# Designing a nanobody against a rubrerythrin diiron-binding domain-containing protein

The target is a rubrerythrin diiron-binding domain-containing protein from Nitrospinota.

Target sequence: MVVTNSELLELSIKIEREGQRFYSQLAKHVDDEKVGEFLKLMVKEEAAHEIHFKKLLETECDCGWENDEDLKRLVKENFQTDIFPPLEEILSQLPRFEGLEKAFDFAIEAENVAVEFYRILGKACTNFELKTNILLLEKAEMEHCKVVGTLKKRVLENLS

Starting nanobody, numbered sequentially along the chain: QVQLQESGGGLVQPGGSLRLSCTASESILNILAMGWYRQISGKERELVARIMGMSGVTDYSDSVKGRFTITRDNTKNTVYLQMNSLKRGDTAVYYCNAIVFKGDDLVDIWGQGTQVTVSS

Here is the predicted structure of the unmutated complex.
């Protein structure tokens, strides 16, 4: 398997689009106004990340990632399918409490996979400015993990 | 814990401009979000503008889009609200807000409030 800079940028774009779609849909399923505000804010953040990666793809960036063995393994192990869960399927198969609990848990896992992906992209990156930007993206996704965990608690406590 | 120091505000004519500032006691990169809410007399406190501490992504209420701009200066741990094309309906007490983690919870930290009055 060959992993190119363009393929990794396209995967990055896909990850950000998945998050946007997932959190937009999740916001429609929660009644708490504060939770809804944060989910929509996360959508905006991921949209900004997507635009950044699209610009890199258009410039034919030499990002230094080609044939990196850790990236090959990460892609093979974690990105054969979408990393954000199919929200409507989860919610249709379970009672409301259990469905939302599972949706939030899978979202946290998806954010953790994105964190690992960006951490390895940043470590492998040979362009200093790009490396710095990718490491900031890693931190943003780590913050998303914490926010989603907090939102999970709040939503579930209000249902019990 | 984060403390907020607000400045700015005052009396201005319709069409005028003001700039509010809010300085945090710690790095705004470690604060989830900072922004401004306002309370128009007789109404509930409402969001005006917000900026994420790490990403710098902004959010605005529809009533101020295109007229107000939120920015930050990371070296001074300060956010600014530039308010242009002010209208009499913008008269309110404006509160700086920061959202921080306290353990596993998100909590709001509020400034003391700054009066903005738009009057001829």
């Amino acid at each position: 398997m060959v992993v190119t800079n363009s393929e990794l940028l396209e995967l990055s774009i896909k990850i950000e689009r998945e998050g946007q779609r997932f959190y937009s849909q999740l916001a429609k399923h929660v009644d708490d106004e504060k939770v809804g505000e944060f989910l929509k804010l996360m959508v905006k953040e991921e949209a900004a990340h997507e635009i950044h990666f699209k610009k890199l793809l258009e410039t034919e960036c030499d990002c230094g990632w080609e044939n990196d063995e850790d990236l090959k393994r990460l892609v093979k192990e974690n990105f054969q399918t979408d990393i954000f869960p199919p929200l409507e399927e989860i919610l249709s198969q379970l009672p409301r409490f259990e469905g939302l609990e599972k949706a939030f848990d899978f979202a946290i896992e998806a954010e953790n996979v994105a964190v690992e992906f960006y951490r390895i992209l940043g470590k492998a990156c040979t362009n200093f400015e790009l490396k710095t930007n990718i490491l900031l993206l890693e931190k943003a996704e780590m913050e998303h993990c914490k926010v989603v965990g907090t939102l999970k608690k709040r939503v579930l406590e209000n249902l019990s | 814990q984060v403390q907020l120091q607000e400045s700015g505000g005052g009396l201005v004519q319709p069409g005028g401009s003001l700039r509010l500032s809010c300085t945090a006691s710690e790095s705004i990169l470690n604060i989830l979000a900072m922004g401004w809410y306002r309370q128009i007399s007789g109404k509930e406190r409402e969001l005006v503008a917000r900026i994420m501490g790490m990403s710098g992504v902004t959010d605005y209420s529809d009533s101020v889009k295109g007229r107000f701009t939120i920015t930050r200066d990371n070296t001074k741990n300060t956010v600014y609200l530039q308010m242009n094309s002010l209208k009499r309906g913008d008269t309110a007490v404006y509160y700086c807000n920061a959202i921080v983690f306290k353990g596993d919870d998100l909590v709001d930290i509020w400034g003391q409030g700054t009066q903005v009055t738009v009057s001829s």

All structures and changes in binding described here are computed predictions, not laboratory measurements.

Step 1. Is the binder's Asp108Ile variant worth pursuing? No, it is predicted to bind far worse than the starting design, which remains our reference. Asp108, in the CDR3 loop, forms a salt bridge with the target's Lys34. Isoleucine has no charge to offer that lysine, and the variant cannot be placed on the target with confidence, suggesting that the charge pair helps anchor the loop.

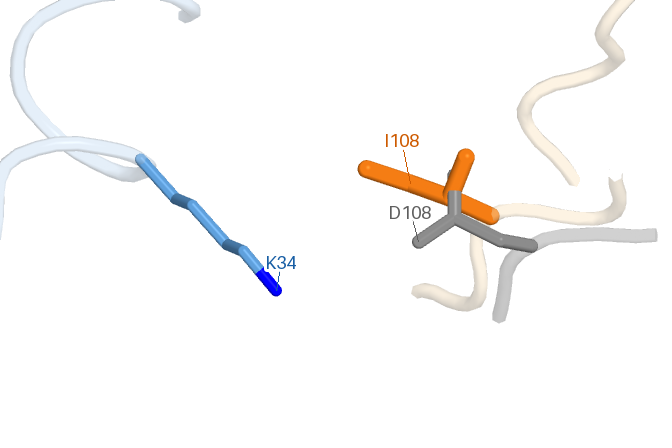
Asp108Ile beside target Lys34, with the old side chain in gray, the new one in orange and the target's residue in blue. In every panel, a dashed line is a polar contact in that particular model; only those that persist from model to model count as bonds in the text.

Step 2. Would Leu32Thr make the binder better? Probably not; predicted binding is worse, so leucine stays. From CDR1, Leu32 rests against the target's Phe38, Glu143 and Val147. Threonine is shorter and more polar, so it may cover this partly hydrophobic patch poorly, although the modelled complex is too uncertain to show its contacts.

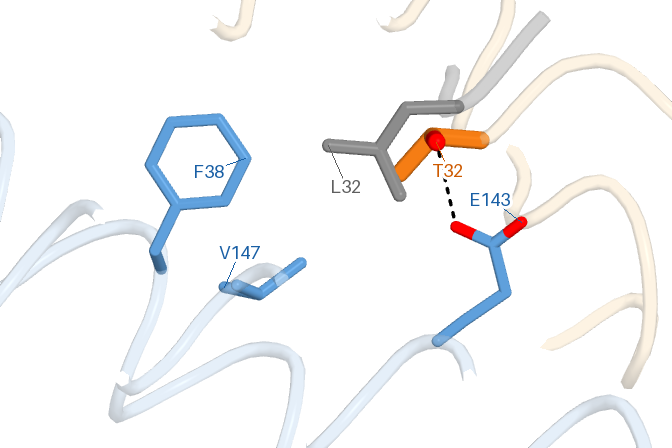
Leu32Thr with target Phe38, Glu143 and Val147.

Step 3. Is the Met54Leu variant an improvement over the reference? Yes, predicted binding improves, and it becomes the new reference. In CDR2, Met54 touches the target's Lys139; leucine keeps that contact and also meets Ala140. Its branched, less flexible side chain may sit more snugly against this stretch of helix.

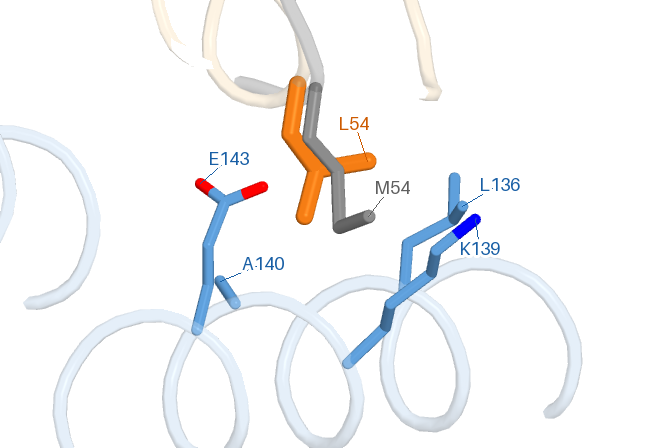
Met54Leu with target Leu136, Lys139, Ala140 and Glu143.

Step 4. Does Phe101Ile cost us anything in binding? Yes, the predicted loss is large, and the reference stands. The ring of Phe101, in CDR3, lies against the target's Glu143, Lys146 and Val147. With the smaller isoleucine, no reliable binding arrangement emerges, so this version of the binder seems to depend on the ring's broad surface.

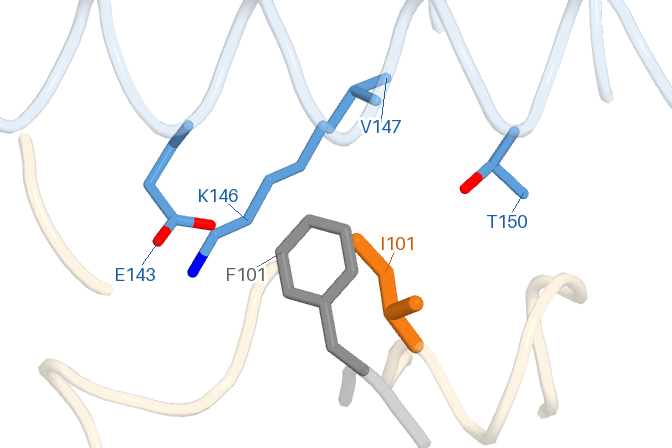
Phe101Ile with target Glu143, Lys146, Val147 and Thr150.

Step 5. Will the target be bound less tightly after Leu32Phe? No, about equally tightly in the prediction, and we keep the reference. Here Leu32 touches the target's Glu143 and Val147, whereas phenylalanine touches Phe38 and Val147. Elsewhere, binder Leu106 reaches target Val147, while binder Asp59 leaves target Leu41. These exchanges appear to balance, suggesting that either large hydrophobic side chain can serve.

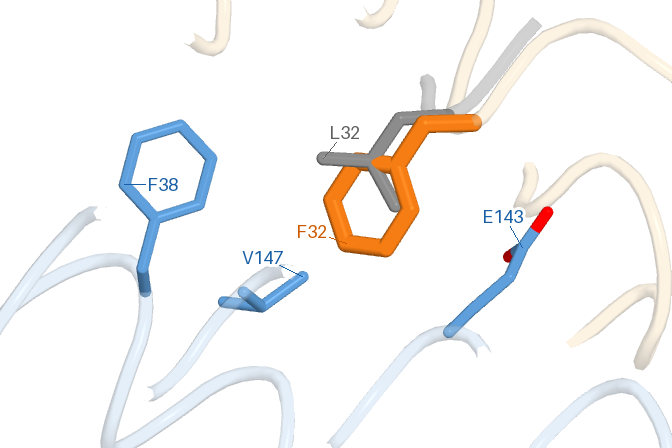
Leu32Phe with target Phe38, Glu143 and Val147.

Step 6. Is the Met52Arg variant worth pursuing? Yes, it is predicted to bind better, and it becomes the reference. Met52, in CDR2, lies against the target's Leu41 and Glu45. Arginine preserves the Leu41 contact and forms salt bridges with target Glu45 and Glu143, so a long side chain with a positive tip seems well matched to this acidic site. Meanwhile, target Thr150 gains contact with binder Phe101 and loses a backbone hydrogen bond with binder Asp104.

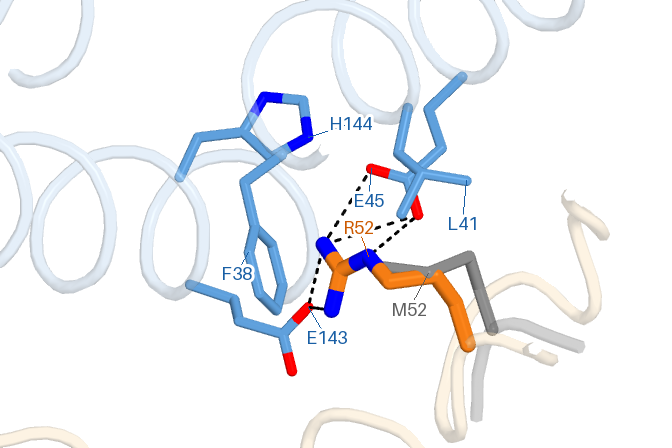
Met52Arg with target Phe38, Leu41, Glu45, Glu143 and His144.

Step 7. Would Asp108Gln make the binder better? Probably not; computed binding is far worse, and aspartate stays. Its salt bridge with target Lys34 gives way to a glancing contact from the neutral glutamine. Target Thr150 also trades binder Phe101 for the earlier hydrogen bond with binder Asp104. Since both a hydrophobic and a polar replacement fare badly, the negative charge is probably what matters.

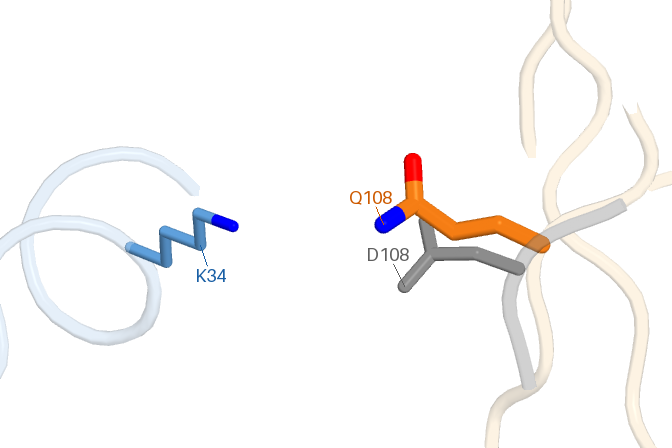
Asp108Gln beside target Lys34.

Step 8. Is the Leu106Asn variant an improvement over the reference? No, it is a large setback for predicted binding and is dropped. Leu106, in CDR3, leans on the target's Thr150. Asparagine is similar in size but polar, and may be a poor partner for threonine's methyl group. The variant's placement is too uncertain to confirm this.

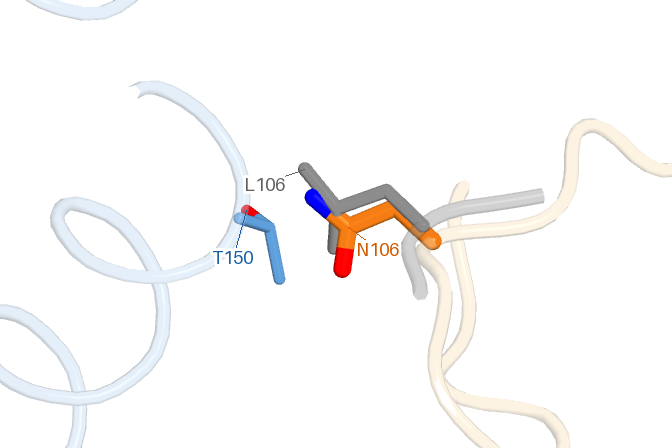
Leu106Asn beside target Thr150, with the variant laid onto the earlier design's pose.

Step 9. Does Leu54Asp cost us anything in binding? Yes, a great deal according to the prediction, so leucine is retained. In the reference, Leu54 covers the target's Lys139, Ala140 and Glu143. Aspartate gives up that packing and brings a negative charge close to Glu143. Repulsion and lost packing probably both contribute, and the return of the hydrogen bond between binder Asp104 and target Thr150 does not compensate.

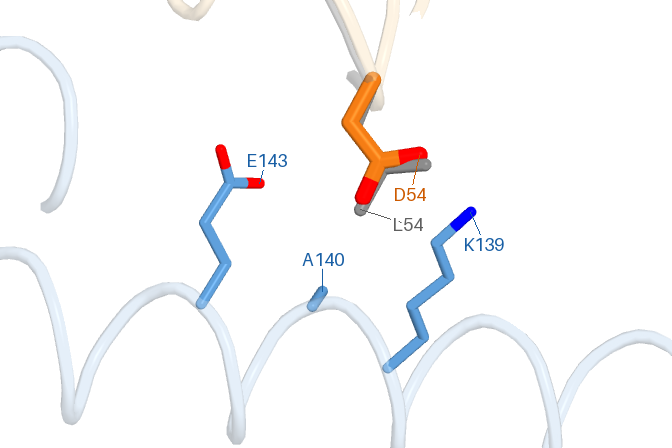
Leu54Asp with target Lys139, Ala140 and Glu143.

Step 10. Will the target be bound less tightly after Leu32Glu? Yes, weaker binding is predicted, and the reference is unchanged. Leu32 now touches the target's Phe38, Glu143 and Val147. Glutamate keeps Phe38 but loses Val147 and sits near the like-charged Glu143. Binder Arg52 gains contact with target Phe38, and binder Asp104 regains its hydrogen bond, yet these apparently cannot offset an acid at a position suited to hydrophobic bulk.

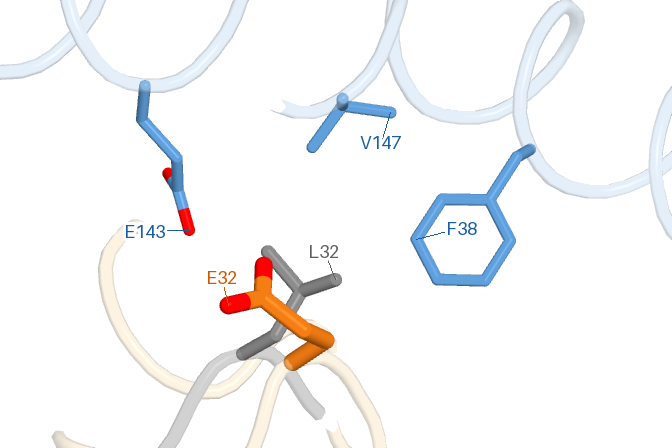
Leu32Glu with target Phe38, Glu143 and Val147.

Step 11. Is the Leu106Val variant worth pursuing? No, it is predicted to bind far worse and is set aside. Valine touches target Thr150 as leucine does, although binder Phe101 loses its contact with that threonine. The contacts do not explain so large a drop. Together with the asparagine result, it hints that leucine's reach matters as well as its hydrophobicity.

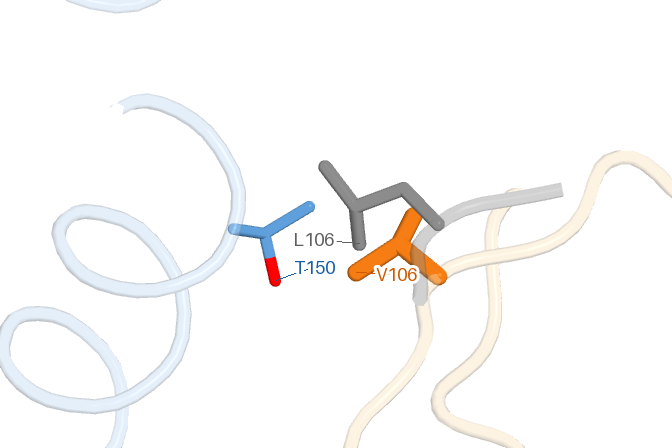
Leu106Val beside target Thr150.

Step 12. Would Arg52Ile make the binder better? Probably not; modelled binding is far worse, so arginine stays. Isoleucine touches the target's Leu41 and Lys44 but cannot reproduce arginine's salt bridges to Glu45 and Glu143. The binder shifts: its Arg50 and Asp59 gain packing against target Leu41 and Lys44, respectively, while its Leu32 leaves target Phe38 and its Leu54 leaves target Ala140 and Glu143. The salt bridges may therefore help position neighboring contacts too.

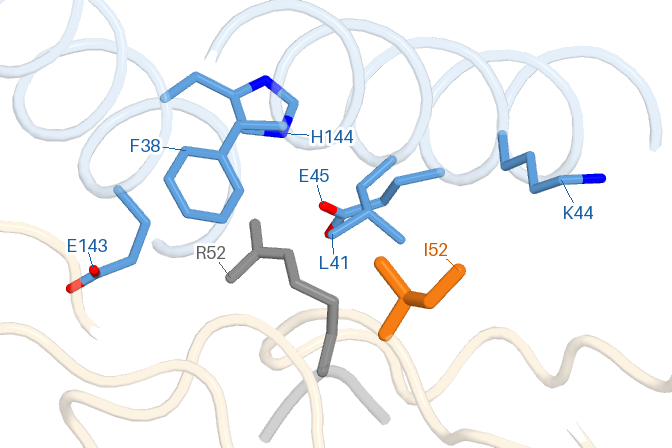
Arg52Ile with target Phe38, Leu41, Lys44, Glu45, Glu143 and His144.

Step 13. Is Phe101Ile an improvement when made on the present reference? Yes, predicted binding improves, and this variant becomes the reference. Phenylalanine touches the target's Lys146, Val147 and Thr150; isoleucine keeps only Lys146 and Thr150, which does not explain the gain. The same mutation fares badly in step 4, and the only sequence difference is Met52Arg. Perhaps arginine's hold on target Glu143 makes the ring dispensable.

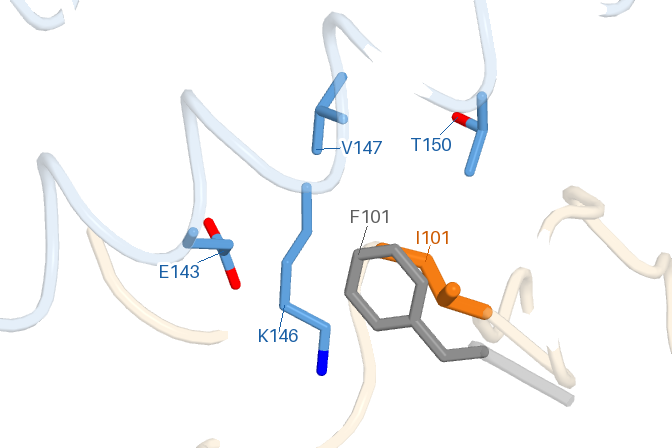
Phe101Ile with target Glu143, Lys146, Val147 and Thr150.

Step 14. Does Ile99Phe cost us anything in binding? Yes, predicted binding falls sharply, and isoleucine is kept. Ile99, in CDR3, rests on the target's Phe38, while phenylalanine touches both Phe38 and Lys34. Binder Tyr37 also gains a hydrogen bond to target Lys34, and binder Arg50 gains one to the backbone of target Glu37 and touches target Leu41. These added contacts leave the loss unexplained, though the ring may be too bulky here.

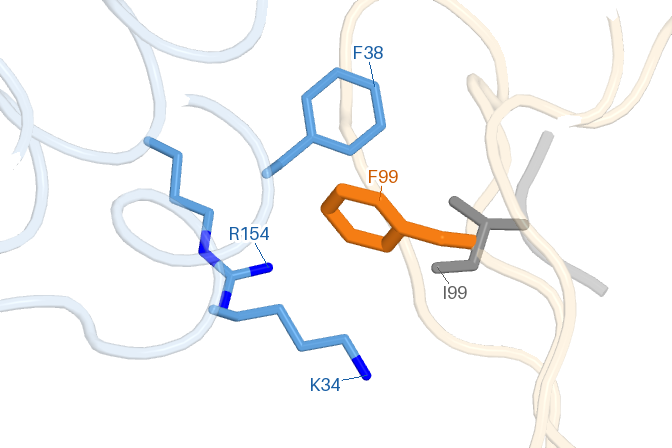
Ile99Phe with target Lys34, Phe38 and Arg154.

Step 15. Will the target be bound less tightly after Ser55Ile? Yes, much less tightly in the prediction, so serine remains. Ser55, in CDR2, nestles against target Glu45 and hydrogen bonds to it. Isoleucine lacks the hydroxyl and touches target Ala48 instead. Among other rearrangements, binder Thr58 loses a backbone hydrogen bond with target Lys44, and binder Asp105 loses its salt bridge with target Lys153. A small hydrogen-bond donor seems to fit this spot better.

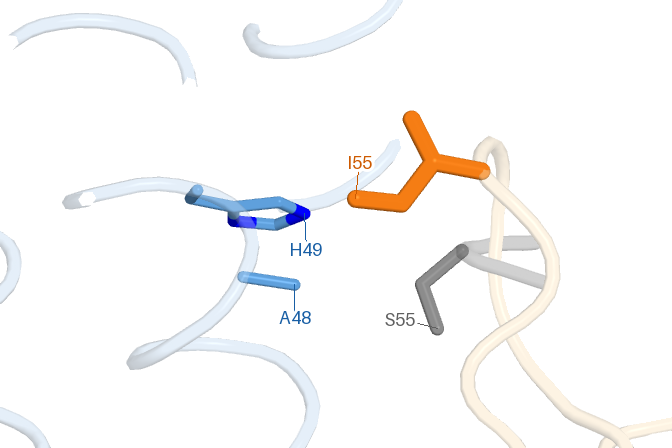
Ser55Ile with target Ala48 and His49, with the old binder laid onto the new pose.

Step 16. Is the Asp105Glu variant worth pursuing? Yes, it is predicted to bind better, and it becomes the reference. Asp105, in CDR3, already forms a salt bridge with the target's Lys153. Glutamate keeps the bridge and also lies against the lysine, while binder Asp104 gains its own salt bridge to the same residue. The extra methylene may let both acids approach more comfortably.

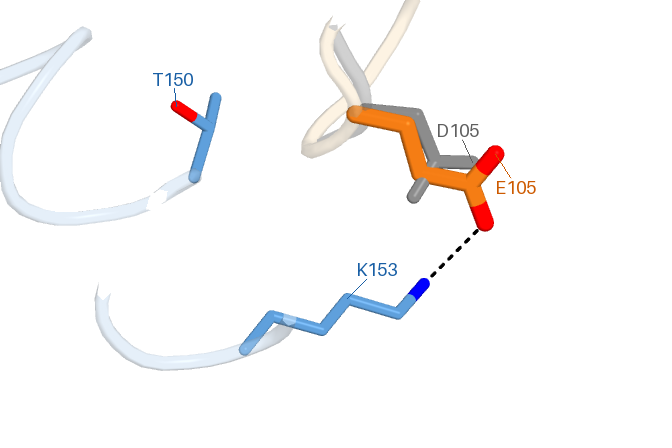
Asp105Glu with target Thr150 and Lys153.

The best design overall carries Met52Arg/Met54Leu/Phe101Ile/Asp105Glu. It is predicted to bind far better than the starting nanobody, and its interface is modelled with confidence.

Final sequence: QVQLQESGGGLVQPGGSLRLSCTASESILNILAMGWYRQISGKERELVARIRGLSGVTDYSDSVKGRFTITRDNTKNTVYLQMNSLKRGDTAVYYCNAIVIKGDELVDIWGQGTQVTVSS

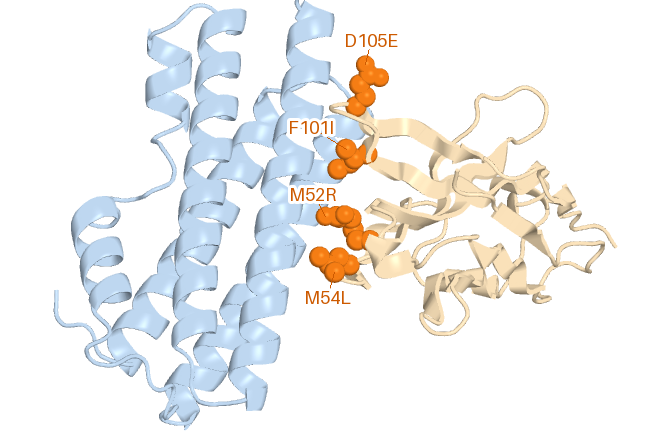
The whole final complex, with the target in pale blue, the binder in pale orange and the side chains that differ from the start as orange spheres.

The predictions favor a binder that matches the charges along the target's helices. Binder Arg52 pairs with target Glu45 and Glu143, binder Asp108 with target Lys34, and binder Asp104 and Glu105 with target Lys153. The binder's small Ser55 adds a hydrogen bond to target Glu45. Binder Arg50 and Asp59 also form salt bridges, to target Glu37 and Lys44 respectively, though no mutation tests them.

Among these charges, the predictions favor hydrophobic binder residues of the appropriate size: leucine or phenylalanine at 32, leucine at 54 and 106, and isoleucine at 99, together covering target Phe38, Ala140, Val147 and Thr150. At binder position 101, isoleucine is favored with Arg52 present, but phenylalanine with Met52. The changes to avoid in the binder are acids at 32 or 54 near target Glu143, loss of charge at 52 or 108, smaller or polar residues at 32 or 106, and added hydrophobic bulk at 55 or 99.